# An antibody Fv against a bacterial acylphosphatase, mutation by mutation

Our starting design was an antibody Fv that lay across a helix and a neighbouring strand of its target, an acylphosphatase from a Chlamydiota bacterium.

The starting design: VH: EVQLVESGGGLVQPGGSLRLSCAASGFTFSFYDIHWVRQAPGKGLEWVGWIETDNGKTDYADSVKGRFTISADTSKNTAYLQMNSLRAEDTAVYYCARKSILDFYWGQGTLVTVSS VL: DIQMTQSPSSLSASVGDRVTITCRASQDVRSFLAWYQQKPGKAPKLLIYSASKLESGVPSRFSGSGSGTDFTLTISSLQPEDFATYYCQQNYKKPYTFGQGTKVEIK

The target: MGGRLYLNKFSEEIQGSLILIGSSMLELHATVHGRVHAIGFRATTCSFAQQMSLKGLVRNKMDGSVEIIAQGKKELLEKLIDKLKSAFDQIEDIEIKYAEPKTSYEGFSISL

Modelled complex:
Amino acid sequence: MGGRLYLNKFSEEIQGSLILIGSSMLELHATVHGRVHAIGFRATTCSFAQQMSLKGLVRNKMDGSVEIIAQGKKELLEKLIDKLKSAFDQIEDIEIKYAEPKTSYEGFSISL
Amino acid sequence: EVQLVESGGGLVQPGGSLRLSCAASGFTFSFYDIHWVRQAPGKGLEWVGWIETDNGKTDYADSVKGRFTISADTSKNTAYLQMNSLRAEDTAVYYCARKSILDFYWGQGTLVTVSS
Amino acid sequence: DIQMTQSPSSLSASVGDRVTITCRASQDVRSFLAWYQQKPGKAPKLLIYSASKLESGVPSRFSGSGSGTDFTLTISSLQPEDFATYYCQQNYKKPYTFGQGTKVEIK
Repeated sequence: MGGRLYLNKFSEEIQGSLILIGSSMLELHATVHGRVHAIGFRATTCSFAQQMSLKGLVRNKMDGSVEIIAQGKKELLEKLIDKLKSAFDQIEDIEIKYAEPKTSYEGFSISL
Repeated sequence: EVQLVESGGGLVQPGGSLRLSCAASGFTFSFYDIHWVRQAPGKGLEWVGWIETDNGKTDYADSVKGRFTISADTSKNTAYLQMNSLRAEDTAVYYCARKSILDFYWGQGTLVTVSS
Repeated sequence: DIQMTQSPSSLSASVGDRVTITCRASQDVRSFLAWYQQKPGKAPKLLIYSASKLESGVPSRFSGSGSGTDFTLTISSLQPEDFATYYCQQNYKKPYTFGQGTKVEIK
């Protein structure tokens, strides 16, 4: 009853919970500028995101930036970016956009 | 709606103690650092200290180190500033602020007056 | 700690004037610089983040520029509601320090 009580249903599953609270679940698109290739940035992003049970990917771009796509609660996505900003002095700027999730990811990985 | 409400300010004598509260609502408290910033009458903004609410790590400005203690109770979504050995120069409006990625989200402040 | 120095400490201006306030950091803070407006008895209000990006709902007469150590806030045509004190803040490294403020007063 309350059958869409909290979006669709209560769930303790990370992927299911994120999908079911989808009105509060967002997809982060971040572009990180600076000297961020070949410094362990992608590996660290992947590690933090996995520890936070976020889904998505991180990849290098041809222009020297790094793209992050991550799905989860906005507050947790903000925490991911803040942790990266604190960990890497080489970041010059971060562009952040939010969208509704469109793609299902099995986990968080480094993409080519 | 994000809200931060400071309370506990008032008049206190030099050498006294006072505890400020920062009650948070509208966001997941354990996901954000909480900062304390003060502003003496007619003066600028001075950082006091912060707490990482997820692990309890704290740090303080040299001017208050050893006298002030920041803590948090995640079950009450509240951060605290315990102020001991107060001095006249501690007179200020005390703000708590939530650290966002690129800025602070501020409470409205509470006045502490240290005077004989 | 990264020290932030604003200039000038105060200025007098008339409605319609162009106002420029500068902020200098003691170390490179990249683009991680915010500008706040504060009116008496109120909490600071965000105007500019990431040195040059306008916060939602802030009038376009406000603009920010700079990177590294030298930053500028510009008000292109001062309005009556803009008489306030302005602060820069770096949010590159803890502690996230503030400039000493610039008071903009009616001439």

VH covered the helix around target Glu75, Glu78 and Lys79. VL met the end of that helix at target Lys85, the loop at Asp89 and the strand from Glu92 onward. Residues are numbered sequentially along each chain. Every structure and outcome here was computed, with no experiment to confirm it.

## 1. VH Tyr32 to Phe and VL Arg30 to Lys

VH Tyr32 rested against target Glu75 and hydrogen-bonded to Glu78. VL Arg30 bonded to the backbone of target Asp89 and lay against Glu92. Modelled together, the mutations appeared to enhance binding, and this candidate became the running best.

VH Phe32 packed against both helix glutamates, while VL Lys30 kept the contact with target Glu92. The lost hydrogen bonds were apparently dispensable, though neither mutation could be credited alone.

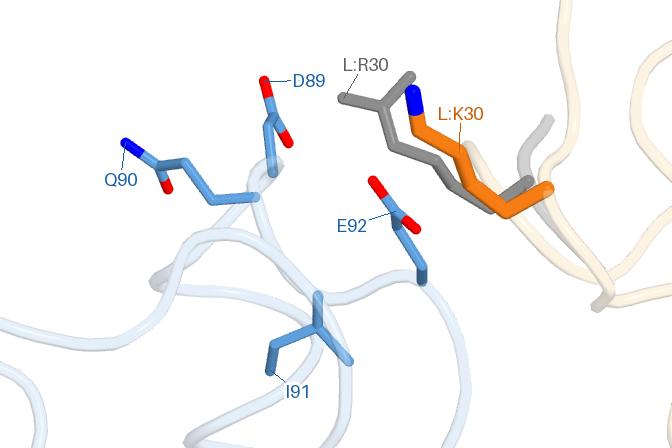
VL Arg30 to Lys, with the old side chain gray, the new one orange, and target Asp89, Gln90, Ile91 and Glu92 blue. Throughout, dashed lines are the polar contacts of just the one model drawn; the description keeps to bonds found in a majority of the models.

## 2. VL Phe32 to Trp and VL Tyr96 to Trp

VL Phe32 sat against target Lys85, Ile91 and Glu92, while VL Tyr96 only grazed that lysine. Think of this pair as neutral for predicted binding; it was not kept.

VL Trp32 reached target Asp93 and Ile94 and bonded to the Ile91 backbone, while VL Trp96 made no lasting contact. VH Asp103 also came near target Glu78, and that repulsion may have offset the added contacts.

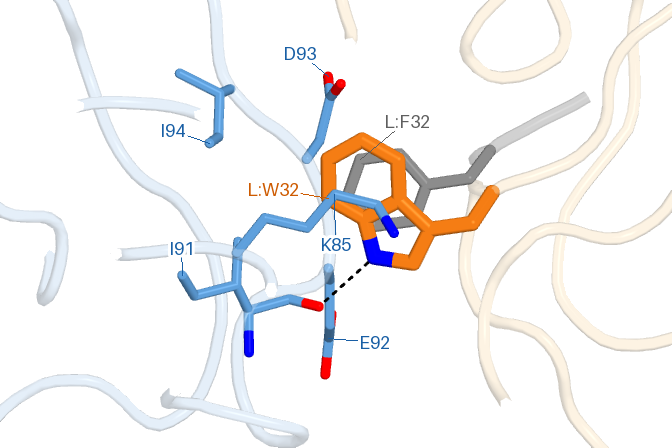
VL Phe32 to Trp, with target Lys85 and Ile91 through Ile94.

## 3. VL Phe32 to Thr

Here the same ring, lying on target Lys85, Ile91 and Glu92, gave way to a small polar side chain. After this mutation, the binder showed a large loss in predicted affinity relative to the running best.

The Fv could no longer be placed reliably. Threonine was probably too small to cover a patch that either phenylalanine or tryptophan could span.

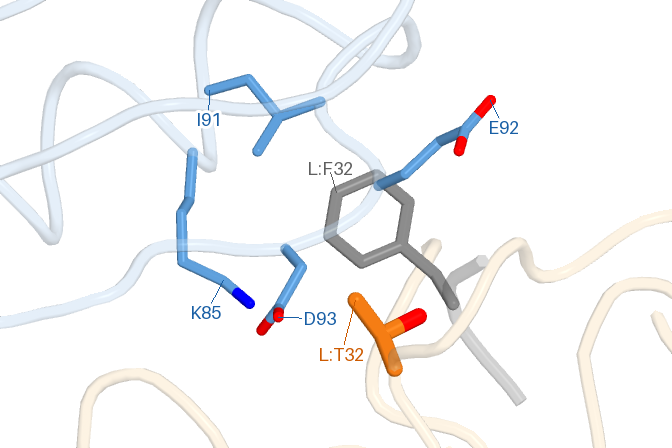
VL Phe32 to Thr, with target Lys85, Ile91, Glu92 and Asp93.

## 4. VH Ser30 to Leu and VL Tyr92 to Trp

VH Ser30 brushed target Lys79, and VL Tyr92 hydrogen-bonded to the backbone of target Asp89. When this pair was modelled, it appeared to impair binding.

VL Trp92 packed against target Asp89 and Ile91 without that bond, and VH Leu30 found no steady partner. The Fv shifted, losing a hydrogen bond to target Glu75 and another to the Glu92 backbone, which may explain the decline.

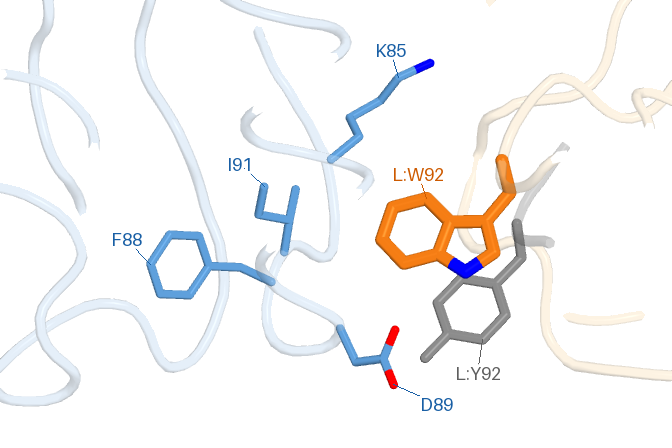
VL Tyr92 to Trp, with target Lys85, Phe88, Asp89 and Ile91.

## 5. VH Phe32 to Tyr and VL Lys30 to Asn

VH Phe32 lay against target Glu75 and Glu78, and VL Lys30 against target Glu92. Think of these mutations as a major downgrade to predicted binding.

No dependable pose emerged. The starting design had accommodated the tyrosine, so suspicion fell on the asparagine, which removed a positive charge beside an acidic stretch. It was never tried alone on the running best, however.

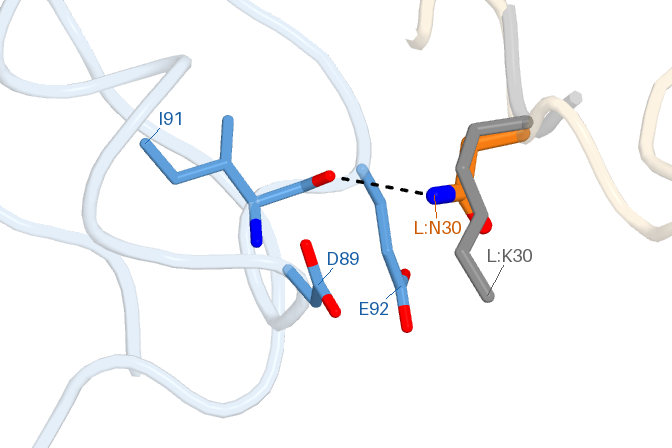
VL Lys30 to Asn, with target Asp89, Ile91 and Glu92.

## 6. VH Phe31 to His and VH Leu102 to Ile

VH Phe31 covered target Glu75, Leu76 and Lys79, whereas VH Leu102 had no regular contact. After both mutations, computed affinity fell far below that of the running best.

The complex was too uncertain to read. Either a more polar ring on the helix or altered branching in CDR-H3 could have been responsible.

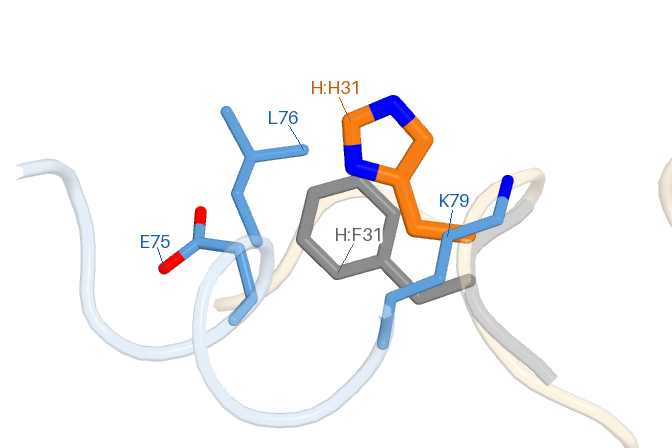
VH Phe31 to His, with target Glu75, Leu76 and Lys79.

## 7. VH Phe31 to His

This candidate changed only the ring over target Glu75, Leu76 and Lys79. Modelled by itself, histidine appeared to impair binding severely.

Again there was no reliable pose, so this mutation was enough to account for the previous result. The target's leucine and the carbon stems of its charged neighbours seemed to need a more hydrophobic partner.

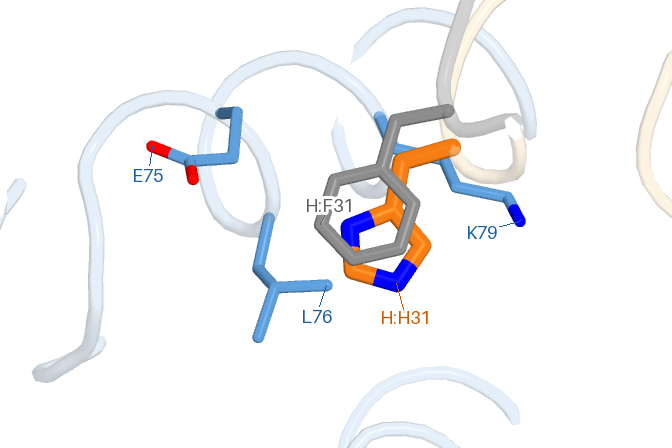
VH Phe31 to His, beside target Glu75, Leu76 and Lys79.

## 8. VH Arg98 to Val

VH Arg98, at the base of CDR-H3, formed a salt bridge with target Glu78. Valine amounted to a steep downgrade in predicted binding.

The Fv had no trustworthy placement. Valine removed a positive charge near the acidic helix, and perhaps also the support that an arginine here often gives its own loop.

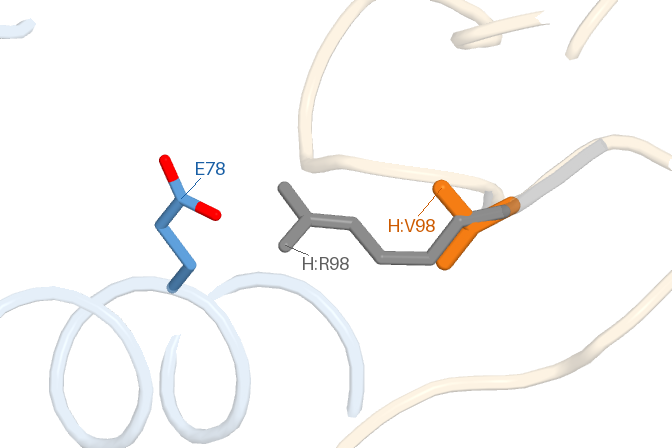
VH Arg98 to Val, with target Glu78.

## 9. VH Gly26 to Leu and VH Asp54 to Ser

VH Gly26 skimmed target Glu75, and VH Asp54 made a salt bridge with target Lys79. After these mutations, the binder showed a loss in expected affinity relative to the running best.

The pose moved, VH Leu26 met target Glu12, and VH Ser54 hardly reached the lysine. Losing the salt bridge was a plausible cost, although hydrogen bonds from VH Thr28 and VL Lys53 disappeared too.

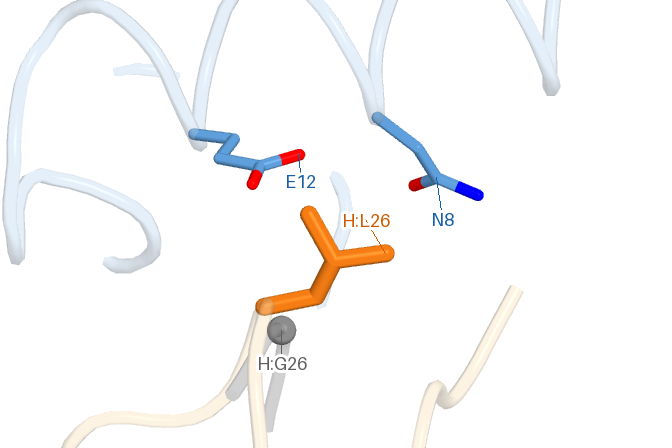
VH Gly26 to Leu, with target Asn8 and Glu12 and the old binder laid onto the new pose.

## 10. VH Phe104 to Ile

VH Phe104, in CDR-H3, had no steady contact with the target. What was modelled here was a smaller, branched replacement, and it appeared to enhance binding. This became the running best.

The isoleucine made no steady contact either, but the VH Ile101 backbone now bonded to target Asp82, and VH Leu102 settled against target Ile96. The effect was probably indirect, through the seating of the loop.

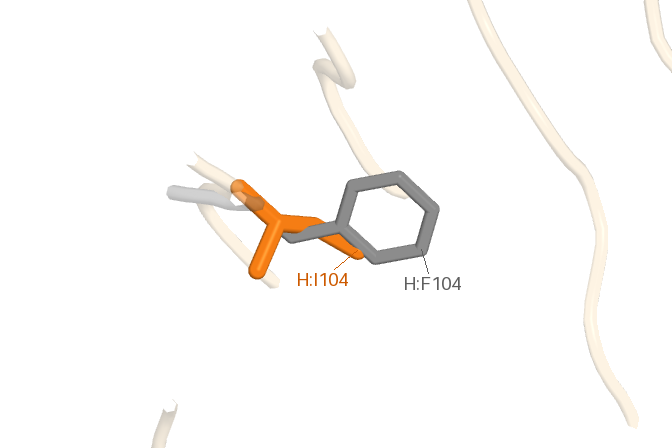
VH Phe104 to Ile, with no target residue near enough to draw.

## 11. VH Arg98 to Tyr

In the new running best, VH Arg98 only grazed target Glu78. Think of tyrosine here as a large downgrade to computed binding.

No convincing pose remained. So faint a contact could hardly explain the loss, which suggested a role for the arginine in loop shape or overall charge.

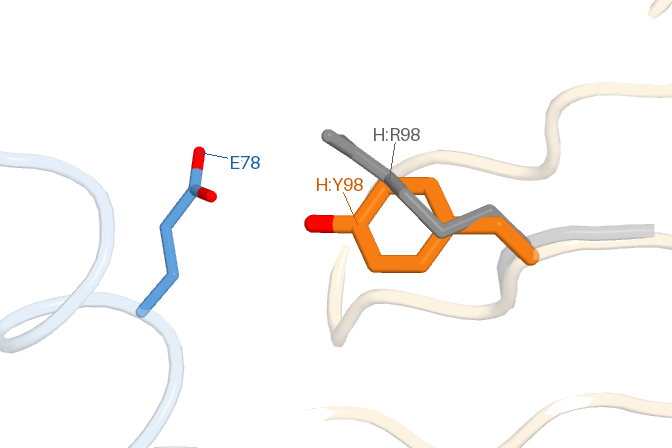
VH Arg98 to Tyr, with target Glu78 and the variant laid onto the earlier pose.

## 12. VH Ile101 to Phe

VH Ile101 packed against target Ile81 and Lys85, with its backbone bonded to Asp82. After the mutation, the binder showed a gain in predicted affinity and became the running best.

Phenylalanine kept those contacts and reached target Ile94 and Ile96. Elsewhere, VH Ser100 gained a hydrogen bond to target Glu78, while VL Tyr92 lost one to target Lys85. The ring likely filled more of the hydrophobic space between helix and strand.

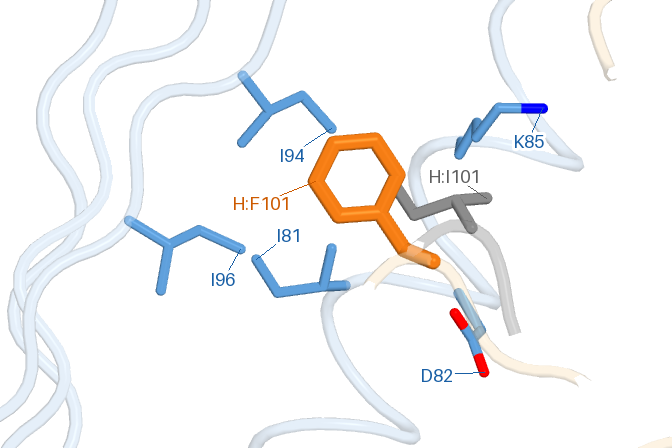
VH Ile101 to Phe, with target Ile81, Asp82, Lys85, Ile94 and Ile96.

## 13. VH Phe32 to Val and VL Ser31 to Tyr

VH Phe32 rested on target Glu75 and Glu78. VL Ser31 hydrogen-bonded to target Asp93 and the Glu92 backbone. As modelled, the pair appeared to impair binding greatly.

VH Val32 scarcely reached target Glu75. VL Tyr31 kept its backbone bond and its packing, but lost the serine's side-chain bonds. Both the helix and the strand seemed less well held, and the two effects could not be separated.

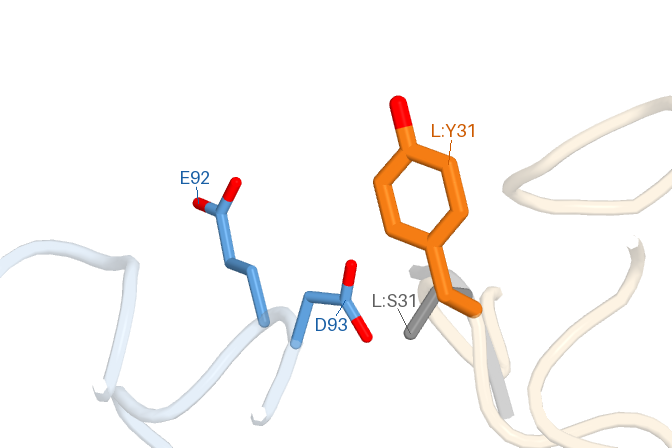
VL Ser31 to Tyr, with target Glu92 and Asp93.

## 14. VL Ser31 to Asp and VL Phe32 to Asn

VL Ser31 bonded to target Glu92 and Asp93, while VL Phe32 covered target Lys85, Ile91 and Glu92. This pair was a severe downgrade to predicted binding.

The Fv's position became uncertain. Aspartate presumably faced repulsion from the two target acids, and asparagine, like threonine before it, removed the aromatic surface. Either might have sufficed.

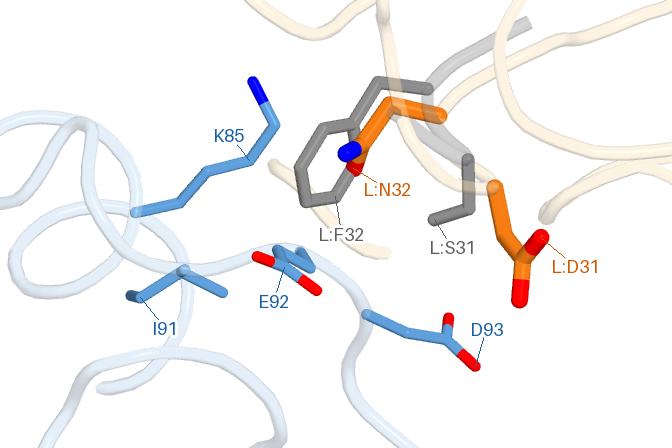
VL Ser31 to Asp and Phe32 to Asn, laid onto the earlier pose, with target Lys85, Ile91, Glu92 and Asp93.

## 15. VH Phe101 to Gly and VL Lys93 to Met

VH Phe101 lay among target Ile81, Lys85, Ile94 and Ile96, while VL Lys93 just brushed target Asp89. After these mutations, the binder showed a large loss in computed affinity.

Glycine retained only the backbone bond to target Asp82, methionine had no stable contact, and CDR-H2 lost its salt bridges to target Lys79 and Lys83. Emptying the hydrophobic patch seemed the likelier cause, though it was not isolated.

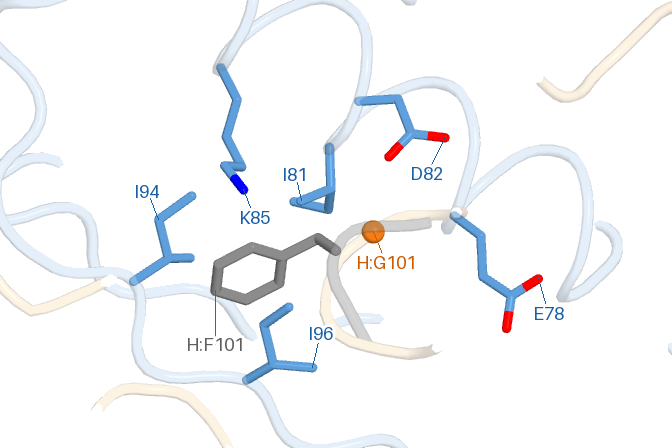
VH Phe101 to Gly, with target Glu78, Ile81, Asp82, Lys85, Ile94 and Ile96.

## 16. VH Arg98 to His

VH Arg98 still made only glancing contact with target Glu78. Histidine was modelled in its place, and it appeared to impair binding sharply.

It made no lasting contact itself, VH Phe32 came away from target Glu78, and the salt bridges to target Lys83 vanished. Those wider losses fitted the idea that arginine helped organize the binding surface.

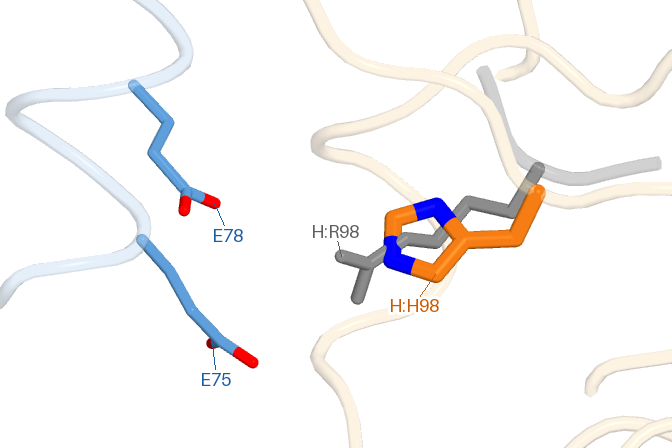
VH Arg98 to His, with target Glu75 and Glu78.

## 17. VH Ser30 to Leu

VH Ser30 lightly touched target Lys79. Think of this mutation as neutral for predicted binding; the running best stayed as it was.

Leucine met target Lys9 and Glu13, outside the main site, apparently to little benefit. That pointed toward VL Trp92 as the trouble in candidate 4, although the design had changed since then.

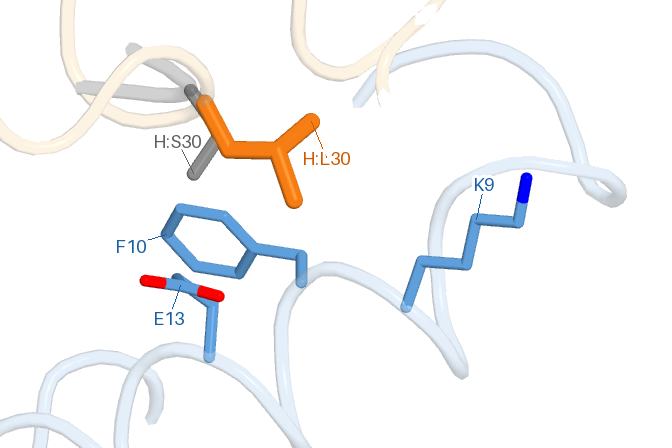
VH Ser30 to Leu, with target Lys9, Phe10 and Glu13 and the old binder laid onto the new pose.

## 18. VH Thr28 to Phe and VL Ser31 to Arg

VH Thr28 bonded to target Glu75 through backbone and side chain, and VL Ser31 bonded to target Glu92 and Asp93. After these mutations, predicted affinity fell below that of the running best.

VL Arg31 gained a salt bridge to target Asp93, but VH Phe28 hardly met target Glu75. The new charge pair probably did not repay the hydrogen bonds lost at both positions.

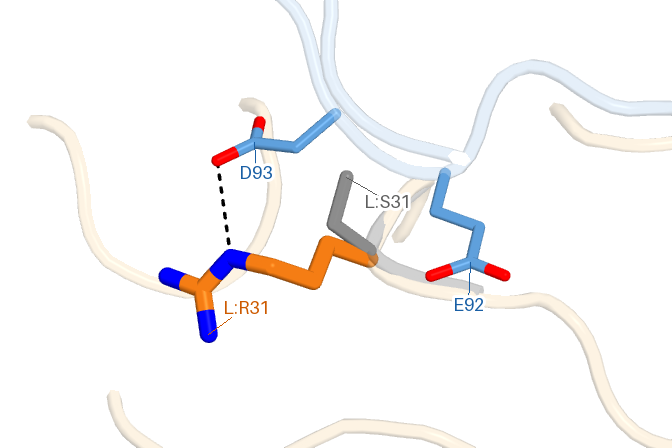
VL Ser31 to Arg, with target Glu92 and Asp93 and the old binder laid onto the new pose.

## The final design and what this target wants

The overall best was candidate 12, carrying VH Tyr32 to Phe, Ile101 to Phe and Phe104 to Ile, together with VL Arg30 to Lys. Its predicted binding was far better than the starting design's, and its interface was modelled with confidence.

The final design: VH: EVQLVESGGGLVQPGGSLRLSCAASGFTFSFFDIHWVRQAPGKGLEWVGWIETDNGKTDYADSVKGRFTISADTSKNTAYLQMNSLRAEDTAVYYCARKSFLDIYWGQGTLVTVSS VL: DIQMTQSPSSLSASVGDRVTITCRASQDVKSFLAWYQQKPGKAPKLLIYSASKLESGVPSRFSGSGSGTDFTLTISSLQPEDFATYYCQQNYKKPYTFGQGTKVEIK

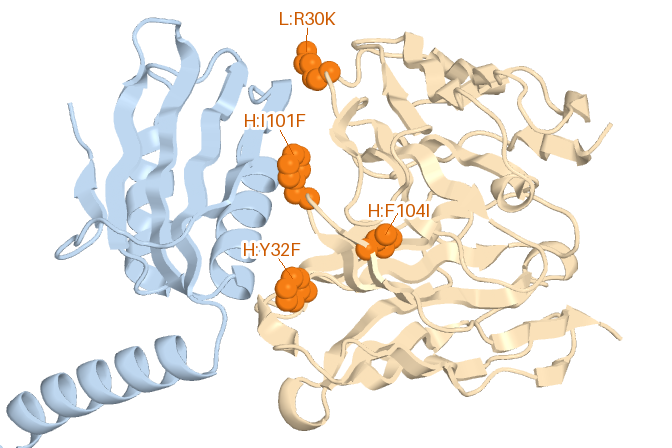
The whole final complex, with the target pale blue, the binder pale orange and side chains that differ from the start as orange spheres.

So what should we take away? At the centre, the predictions favored phenylalanine at VH 101, reaching target Ile81, Ile94 and Ile96. On either side they favored hydrophobic rings: phenylalanine at VH 31 and 32 on the helix, and phenylalanine or tryptophan at VL 32 between helix and strand.

Around those rings, the favored design kept small hydroxyl side chains at VH 28 and VL 31, tyrosine at VL 92, acids at VH 52 and 54 facing target Lys79 and Lys83, and lysines at VL 30 and 53 facing target Glu92 and Asp93. The evidence here was softer, because these positions changed only in pairs or not at all. Behind the contacts, the predictions favored arginine at VH 98 and isoleucine at VH 104, probably for shaping CDR-H3.

They argued against shrinking the rings or swapping them for polar side chains, trading small hydrogen-bonding residues for bulk, and replacing VH Arg98, however little of the target it seemed to touch.